Substitutions in a minibinder against a DUF4351 protein

The target is a DUF4351 domain-containing protein from Chromatiaceae.

Target sequence: MIRLPAGLEADFRQELYAFEEQQHMPYVTTVEQAGIQKGLQQGEATILLRQLSTKFGAEAAEQYRTRIESAEPQQLEQWSERILSAETPETIFH

Starting minibinder: SNNPEEEEAVRIVRSYLRRLARILILAIEVGENLEEILRLHVPQMMRVVASVAGNEEARRMLREIIRIAKEVIDGGDPEEAKRRLRRIARS

The predicted pose of the binder on its target:
Amino acid sequence: MIRLPAGLEADFRQELYAFEEQQHMPYVTTVEQAGIQKGLQQGEATILLRQLSTKFGAEAAEQYRTRIESAEPQQLEQWSERILSAETPETIFH
Amino acid sequence: SNNPEEEEAVRIVRSYLRRLARILILAIEVGENLEEILRLHVPQMMRVVASVAGNEEARRMLREIIRIAKEVIDGGDPEEAKRRLRRIARS
Repeated sequence: MIRLPAGLEADFRQELYAFEEQQHMPYVTTVEQAGIQKGLQQGEATILLRQLSTKFGAEAAEQYRTRIESAEPQQLEQWSERILSAETPETIFH
Repeated sequence: SNNPEEEEAVRIVRSYLRRLARILILAIEVGENLEEILRLHVPQMMRVVASVAGNEEARRMLREIIRIAKEVIDGGDPEEAKRRLRRIARS
């Protein structure tokens, strides 16, 4: 059984129970799935920008902000991996 | 399952899980609050994983992602966690 932080377990007990008992949850609509994907993409872009700022400074983060926020999923994936070992911003976005 | 729509749904859900793993890798790097990231994404992810047929591997991925994040929250080695999350993100 998954152990979540205590506050999260209390807030989402029904979801946790269904998940652990392998119950089939109600169908997630196409609109809801699109919202989930958008939220994950925005989360990845946001944290990538924070890492870019941490590693190379706020100016670098602002230079690439629009490209990161408008990137396709595969591009964000590639950049998220490159930044972990990059020595310059240019090597990330090449 | 032999249903192409179900197979596509599972593939999409697994792509979401890979993205969540990447978000956590970067969050650990910058010292972001992992509990807030889990609160934002995990309940939705549990719902979407549970909503698709043939979700056994997706369930395993999400369980491992949560386990790794919880270990870091509890003081575990962040470098080991990032390595394990990277393996998931590349699966």

All structures and binding outcomes here come from computation rather than measurement.

1. The first candidate carries p.Glu35Ile/p.His41Tyr, both in binder helix 2. Glu35 touches target Pro5, and His41 rests against target Leu40. Predicted association with the target is favored over the starting design. Ile35 meets target Leu8, while Tyr41 keeps Leu40 and hydrogen-bonds to the backbone of target Gly39. Either the hydrophobic contact or the hydrogen bond could explain the gain. This candidate becomes the template, the design on which further substitutions are made.

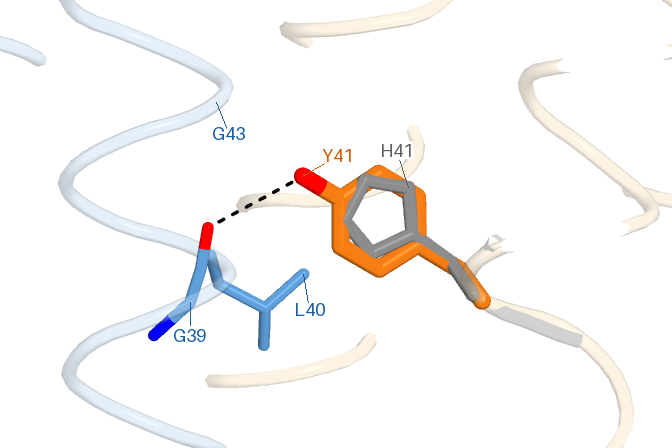
Binder p.His41Tyr near target Gly39, Leu40 and Gly43, with the old side chain gray, the new one orange and target residues blue. Here and below, any dashes link polar atoms that lie close in one sampled model; only those that persist from model to model count as bonds in the text.

2. In helix 1, p.Ile23Val/p.Val30Ala changes an isoleucine lying against target Leu40, Gly43 and Glu44, and a valine touching target Gln51. Predicted affinity is severely compromised. Of those partners, Val23 keeps only Glu44, and Ala30 merely grazes target Ile47 and Gln51. The shorter side chains probably leave the space between the helices underfilled, though their effects cannot be separated.

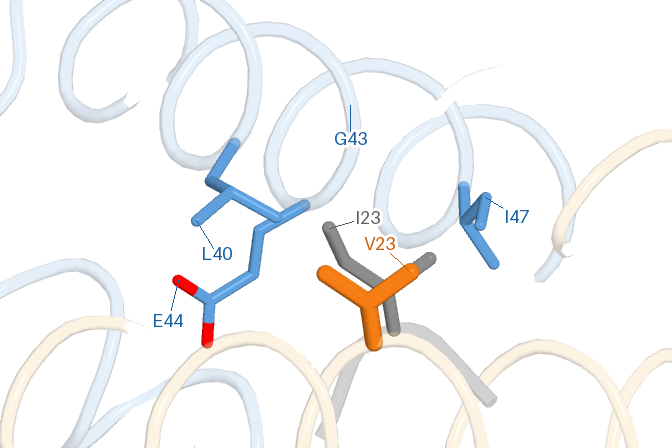
Binder p.Ile23Val beside target Leu40, Gly43, Glu44 and Ile47.

3. The substitution p.Arg22Ile replaces a helix 1 arginine that forms a salt bridge with target Glu44 and touches target Glu77. This variant's modelled grip is looser than the template's. Ile22 still reaches Glu77 but cannot pair with Glu44, suggesting that this acidic patch prefers a positive charge.

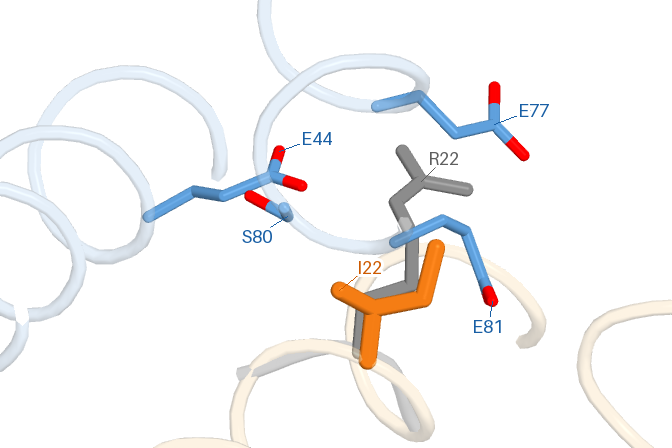
Binder p.Arg22Ile with target Glu44, Glu77, Ser80 and Glu81.

4. In helix 2, p.Arg39His/p.Gln44His introduces two histidines. Arg39 lies along target Leu8 and Phe12 and pairs with Asp11, while Gln44 touches target Ile36. The short version of the prediction: likely much worse binding. No reliable arrangement of the complex emerges, so new contacts cannot be read. Histidine, shorter and mostly uncharged, may be unable to replace the arginine's salt bridge.

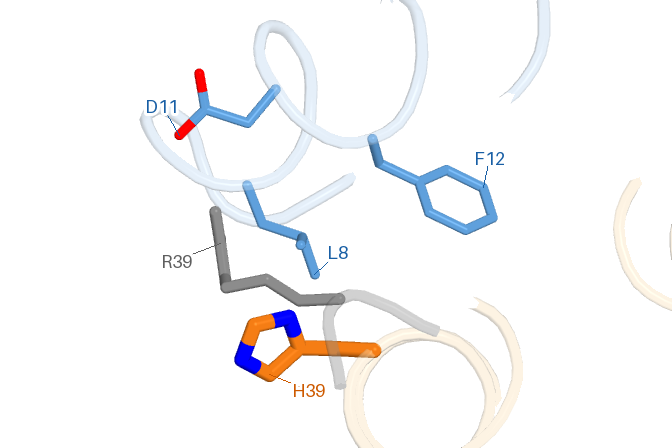
Binder p.Arg39His near target Leu8, Asp11 and Phe12.

5. The substitution p.Tyr16Met replaces a helix 1 tyrosine that contacts target Ile36, Gln37 and Leu40 and hydrogen-bonds to the backbone of target Gln33. I'd call it a winner for predicted binding, by a wide margin. Met16 keeps the packing without the hydrogen bond, and binder Leu20 and Leu26 gain contacts with target Leu40 and Ser80, respectively. A slimmer, flexible side chain may let the helices settle together. This candidate becomes the template.

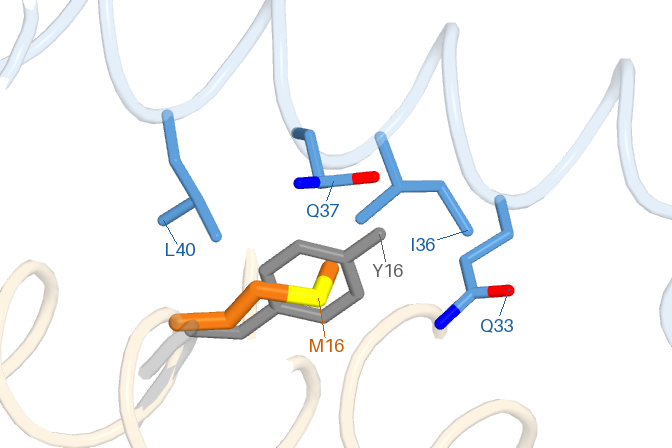
Binder p.Tyr16Met beside target Gln33, Ile36, Gln37 and Leu40.

6. Next comes p.Arg19Trp/p.Arg59Phe. Arg19, in helix 1, touches target Leu40, Gln41 and Pro73 and pairs with Glu44. Arg59, in helix 3, leans on target Phe19 and hydrogen-bonds to its backbone. Predicted association is strongly disfavored relative to the template. The binder's placement is uncertain, but these bulky rings probably cannot reproduce the arginines' polar interactions.

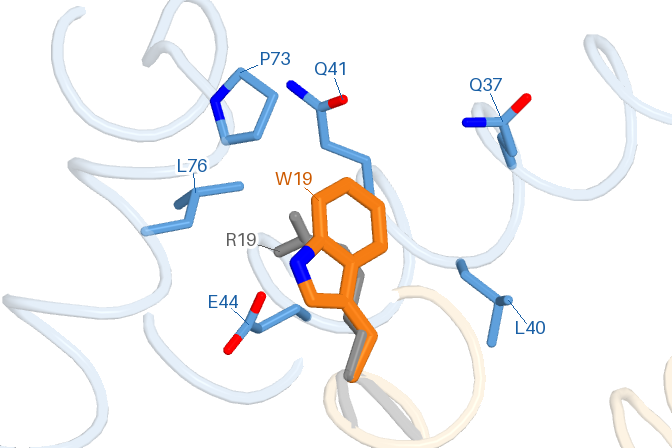
Binder p.Arg19Trp, laid onto the template's pose, near target Leu40, Gln41, Glu44 and Pro73.

7. The pair p.Met16Tyr/p.Pro43Arg alters the methionine on target Ile36, Gln37 and Leu40, and a helix 2 proline on target Phe12 and Glu15. Computed affinity is heavily compromised. Both positions keep those partners, and Arg43 adds a salt bridge to Glu15 and a hydrogen bond to the backbone of target Asp11. Elsewhere, however, binder Arg19, Glu32 and Arg39 lose some packing. Undoing the gain from methionine may suffice to explain the drop, so Arg43 cannot be judged alone.

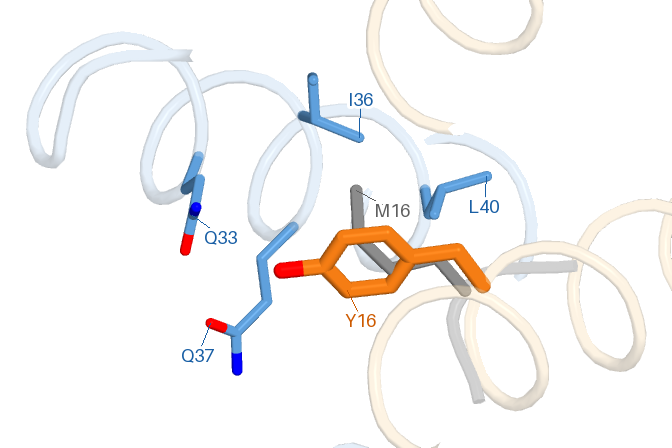
Binder p.Met16Tyr with target Gln33, Ile36, Gln37 and Leu40.

8. With p.Arg19Lys/p.Arg47Tyr, two salt-bridging residues change: Arg19 pairs with target Glu44, and Arg47, in helix 2, with target Glu32. The predicted grip is much looser than before. Lys19 keeps its bridge and hydrogen-bonds to target Gln41 but no longer reaches target Pro73. Tyr47 trades its bridge for a hydrogen bond and touches target Met25 and Val28. Lost reach or lost charge could be responsible.

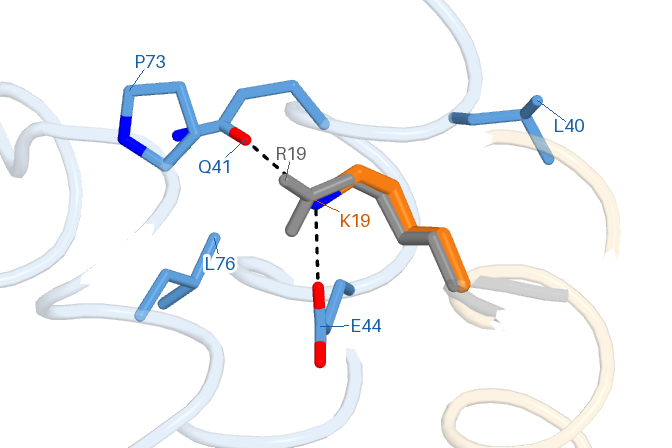
Binder p.Arg19Lys near target Leu40, Gln41, Glu44 and Pro73.

9. Consider p.Arg22Asn/p.Glu32Trp. Arg22 spans target Glu44 and Glu77, while the binder's own Glu32, in the loop after helix 1, touches target Ile47 and pairs with Arg50. In short, expect far worse binding. Asn22 scarcely reaches the glutamates, and Trp32 lies against Ile47 and Arg50 with no charge to offer. Losing both salt bridges is a plausible cause.

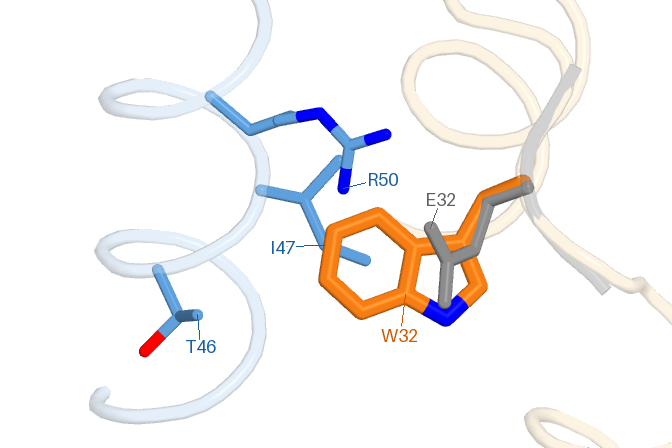
Binder p.Glu32Trp beside target Thr46, Ile47 and Arg50.

10. In helix 3, p.Lys70Phe replaces a lysine lying along the target loop at Arg3, Leu4 and Pro5. I'd call it neutral for predicted binding, and the template stays. Phe70 instead meets target Phe12, Arg13 and Leu16, while binder Ile35 and Leu38 lose target Leu8. The gains and losses in packing appear to cancel.

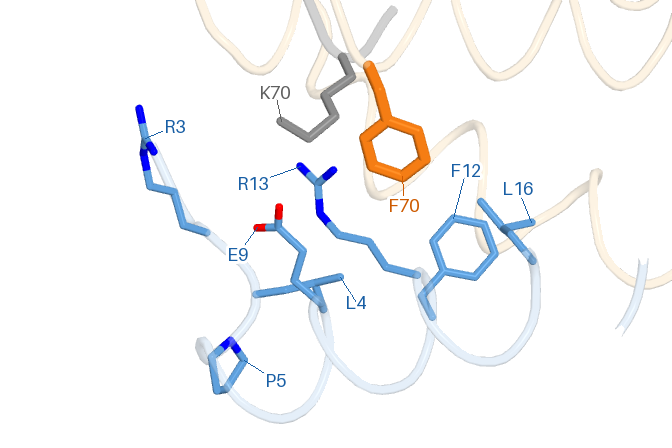
Binder p.Lys70Phe with target Arg3, Leu4, Pro5, Phe12, Arg13 and Leu16.

11. The substitution p.Glu29Gln changes a helix 1 glutamate touching target Gln51 and Leu84. Predicted association is on par with the template, which is retained. Gln29 keeps Gln51, and binder Arg86 picks up Leu84. The glutamate has no salt bridge to the target, which may be why its charge is dispensable.

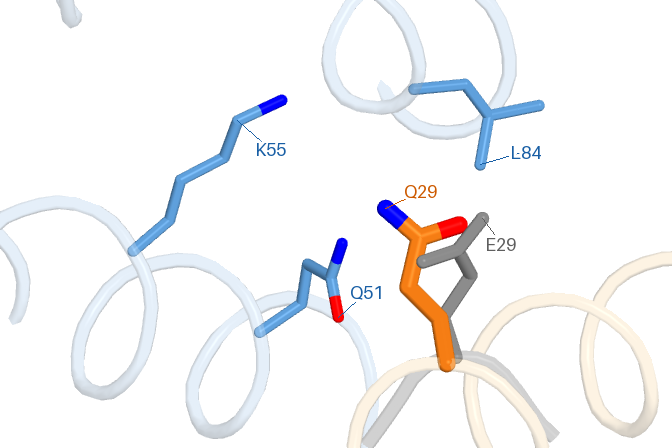
Binder p.Glu29Gln near target Gln51, Lys55 and Leu84.

12. Neighbors in helix 1 change in p.Leu26Asn/p.Ala27Asn. Leu26 sits among target Ile47, Leu48 and Ser80, and Ala27 just brushes Ile47. Predicted affinity is greatly compromised. The model yields no dependable complex to inspect. Polar amides are probably costly to bury against this largely hydrophobic patch, and asparagine also tends to destabilize helices.

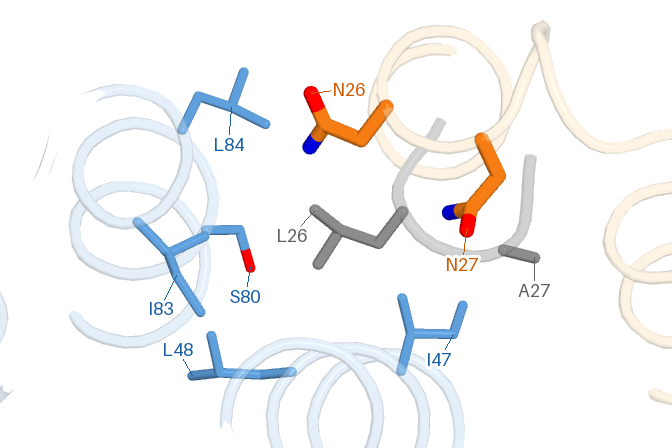
Binder p.Leu26Asn/p.Ala27Asn beside target Ile47, Leu48, Ser80 and Leu84.

13. The pair p.Leu26Arg/p.Tyr41Arg replaces that same leucine and the tyrosine resting on target Leu40. The modelled grip is far looser than the template's. Arg26 keeps target Ile47 and Ser80 but loses Leu48. Arg41 keeps Leu40 and hydrogen-bonds to the backbone of target Gly39, while helix 1 sheds other contacts. Either new charge could be unwelcome beside the target's leucines.

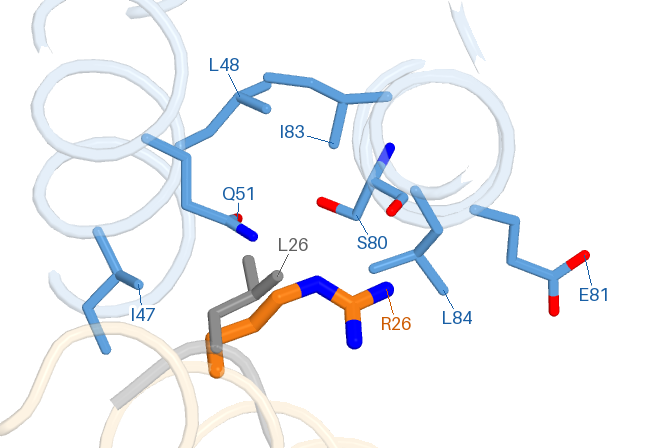
Binder p.Leu26Arg with target Ile47, Leu48, Gln51 and Ser80.

14. In p.Leu26Arg/p.Tyr41Phe, the leucine on target Ile47, Leu48 and Ser80 again becomes arginine, while the residue on target Leu40 stays aromatic. The prediction in brief: likely much worse binding. Phe41 contacts target Leu40 and Gly43, but Arg26 retains only Ser80, and binder Arg22 switches its salt bridge from target Glu44 to Glu77. Suspicion falls on Arg26, shared with the previous candidate, though neither isolates it.

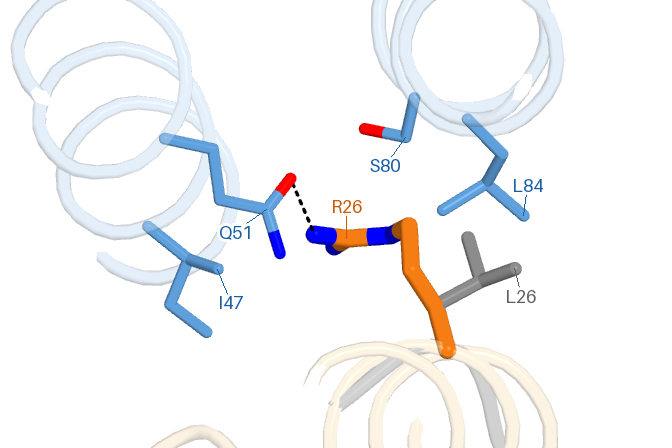
Binder p.Leu26Arg, with the old binder laid onto the new pose, near target Ile47, Gln51, Ser80 and Leu84.

15. The substitution p.Ile23Gln changes the isoleucine nestled among target Leu40, Gly43, Glu44 and Ile47. I'd call it a loser for predicted binding, by a wide margin. The binder cannot be placed with confidence. Glycine leaves a hollow on the target helix, and this result, together with the earlier valine candidate, suggests that filling it takes both bulk and hydrophobicity.

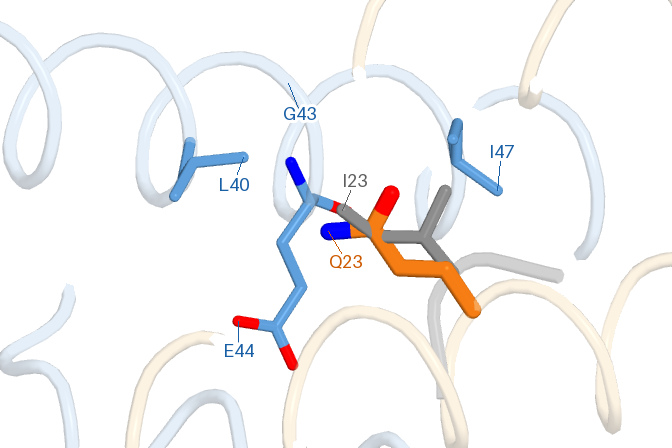
Binder p.Ile23Gln beside target Leu40, Gly43, Glu44 and Ile47.

16. With p.Met16Ile/p.Arg59Met, the residues replaced are the methionine on target Ile36, Gln37 and Leu40 and the arginine bonded to the backbone of target Phe19. Computed association is strongly disfavored relative to the template. No trustworthy contacts are available. Branched isoleucine may fit poorly where methionine can flex, or the arginine's hydrogen bond may be missed.

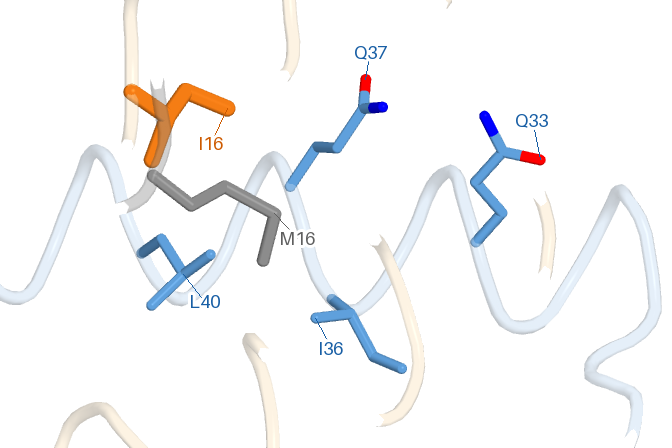
Binder p.Met16Ile near target Gln33, Ile36, Gln37 and Leu40.

17. The substitution p.Arg22Glu revisits the arginine that pairs with target Glu44 and touches Glu77. Predicted affinity is severely compromised. The bound geometry is unresolved, but repulsion from the target's glutamates is a reasonable inference. It fits the series: removing the charge with isoleucine hurts, and reversing it hurts more.

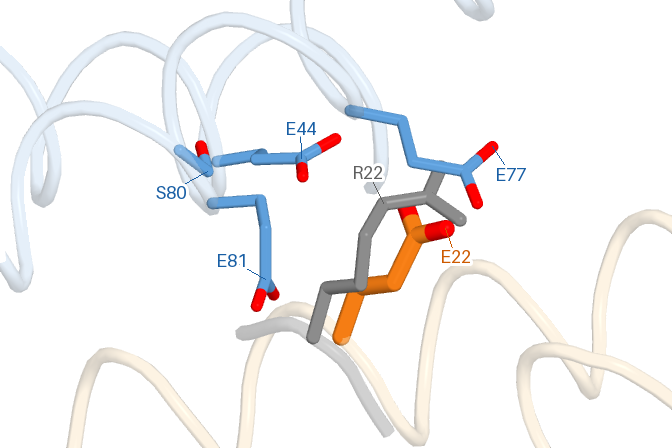
Binder p.Arg22Glu with target Glu44, Glu77, Ser80 and Glu81.

18. Here p.Leu26Arg stands alone, replacing the leucine against target Ile47, Leu48 and Ser80. The predicted grip is much looser than before. Arg26 loses Leu48, and binder Ile25 and Glu32 let go of target Leu84 and Ile47, respectively. This substitution is thus enough for a large drop without any change at position 41, probably because a long, charged side chain fits the hydrophobic patch poorly.

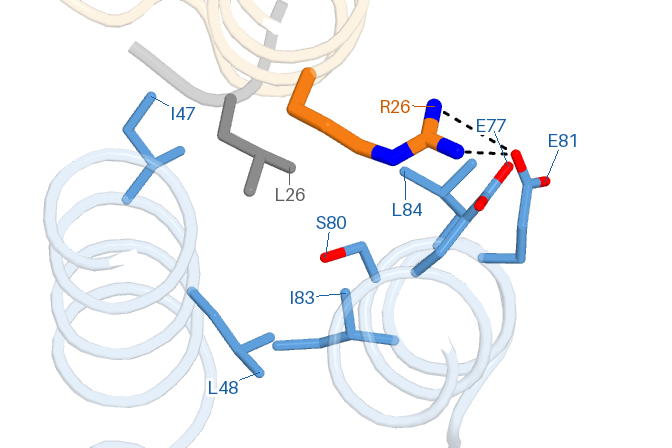
Binder p.Leu26Arg beside target Ile47, Leu48, Ser80 and Leu84.

The best design overall is candidate 5, which carries p.Tyr16Met/p.Glu35Ile/p.His41Tyr. Its interface is modelled with confidence, and it is predicted to bind far better than the starting minibinder.

Final sequence: SNNPEEEEAVRIVRSMLRRLARILILAIEVGENLIEILRLYVPQMMRVVASVAGNEEARRMLREIIRIAKEVIDGGDPEEAKRRLRRIARS

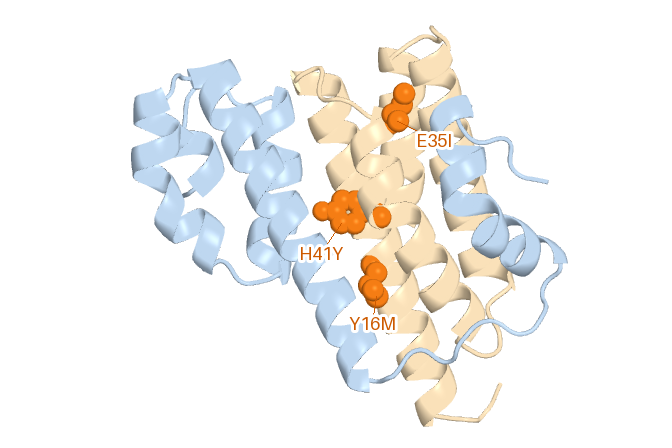
The final complex, with the target pale blue, the binder pale orange and side chains that differ from the start as orange spheres.

The predictions favor a hydrophobic stripe along binder helix 1: flexible methionine at 16 against target Ile36 and Leu40, isoleucine at 23 over target Gly43, and leucine at 26 against target Ile47 and Leu48. Beside the stripe, they favor a long, positive side chain at 22, facing target Glu44 and Glu77.

Binder Ile35 and Tyr41 are favored as a pair. Keeping the binder's arginines at 19, 39, 47 and 59 and its glutamate at 32 also looks prudent, although that evidence comes only from double substitutions. Binder positions 29 and 70 tolerate glutamine and phenylalanine, respectively.

The predictions argue against polar or charged residues at binder positions 23 and 26, against shortening 23 and 30 together, and against removing or reversing the charge at 22. Extra hydrogen bonds guarantee little here: several candidates gain one and still fall behind, whereas Met16 gives one up and greatly improves predicted binding.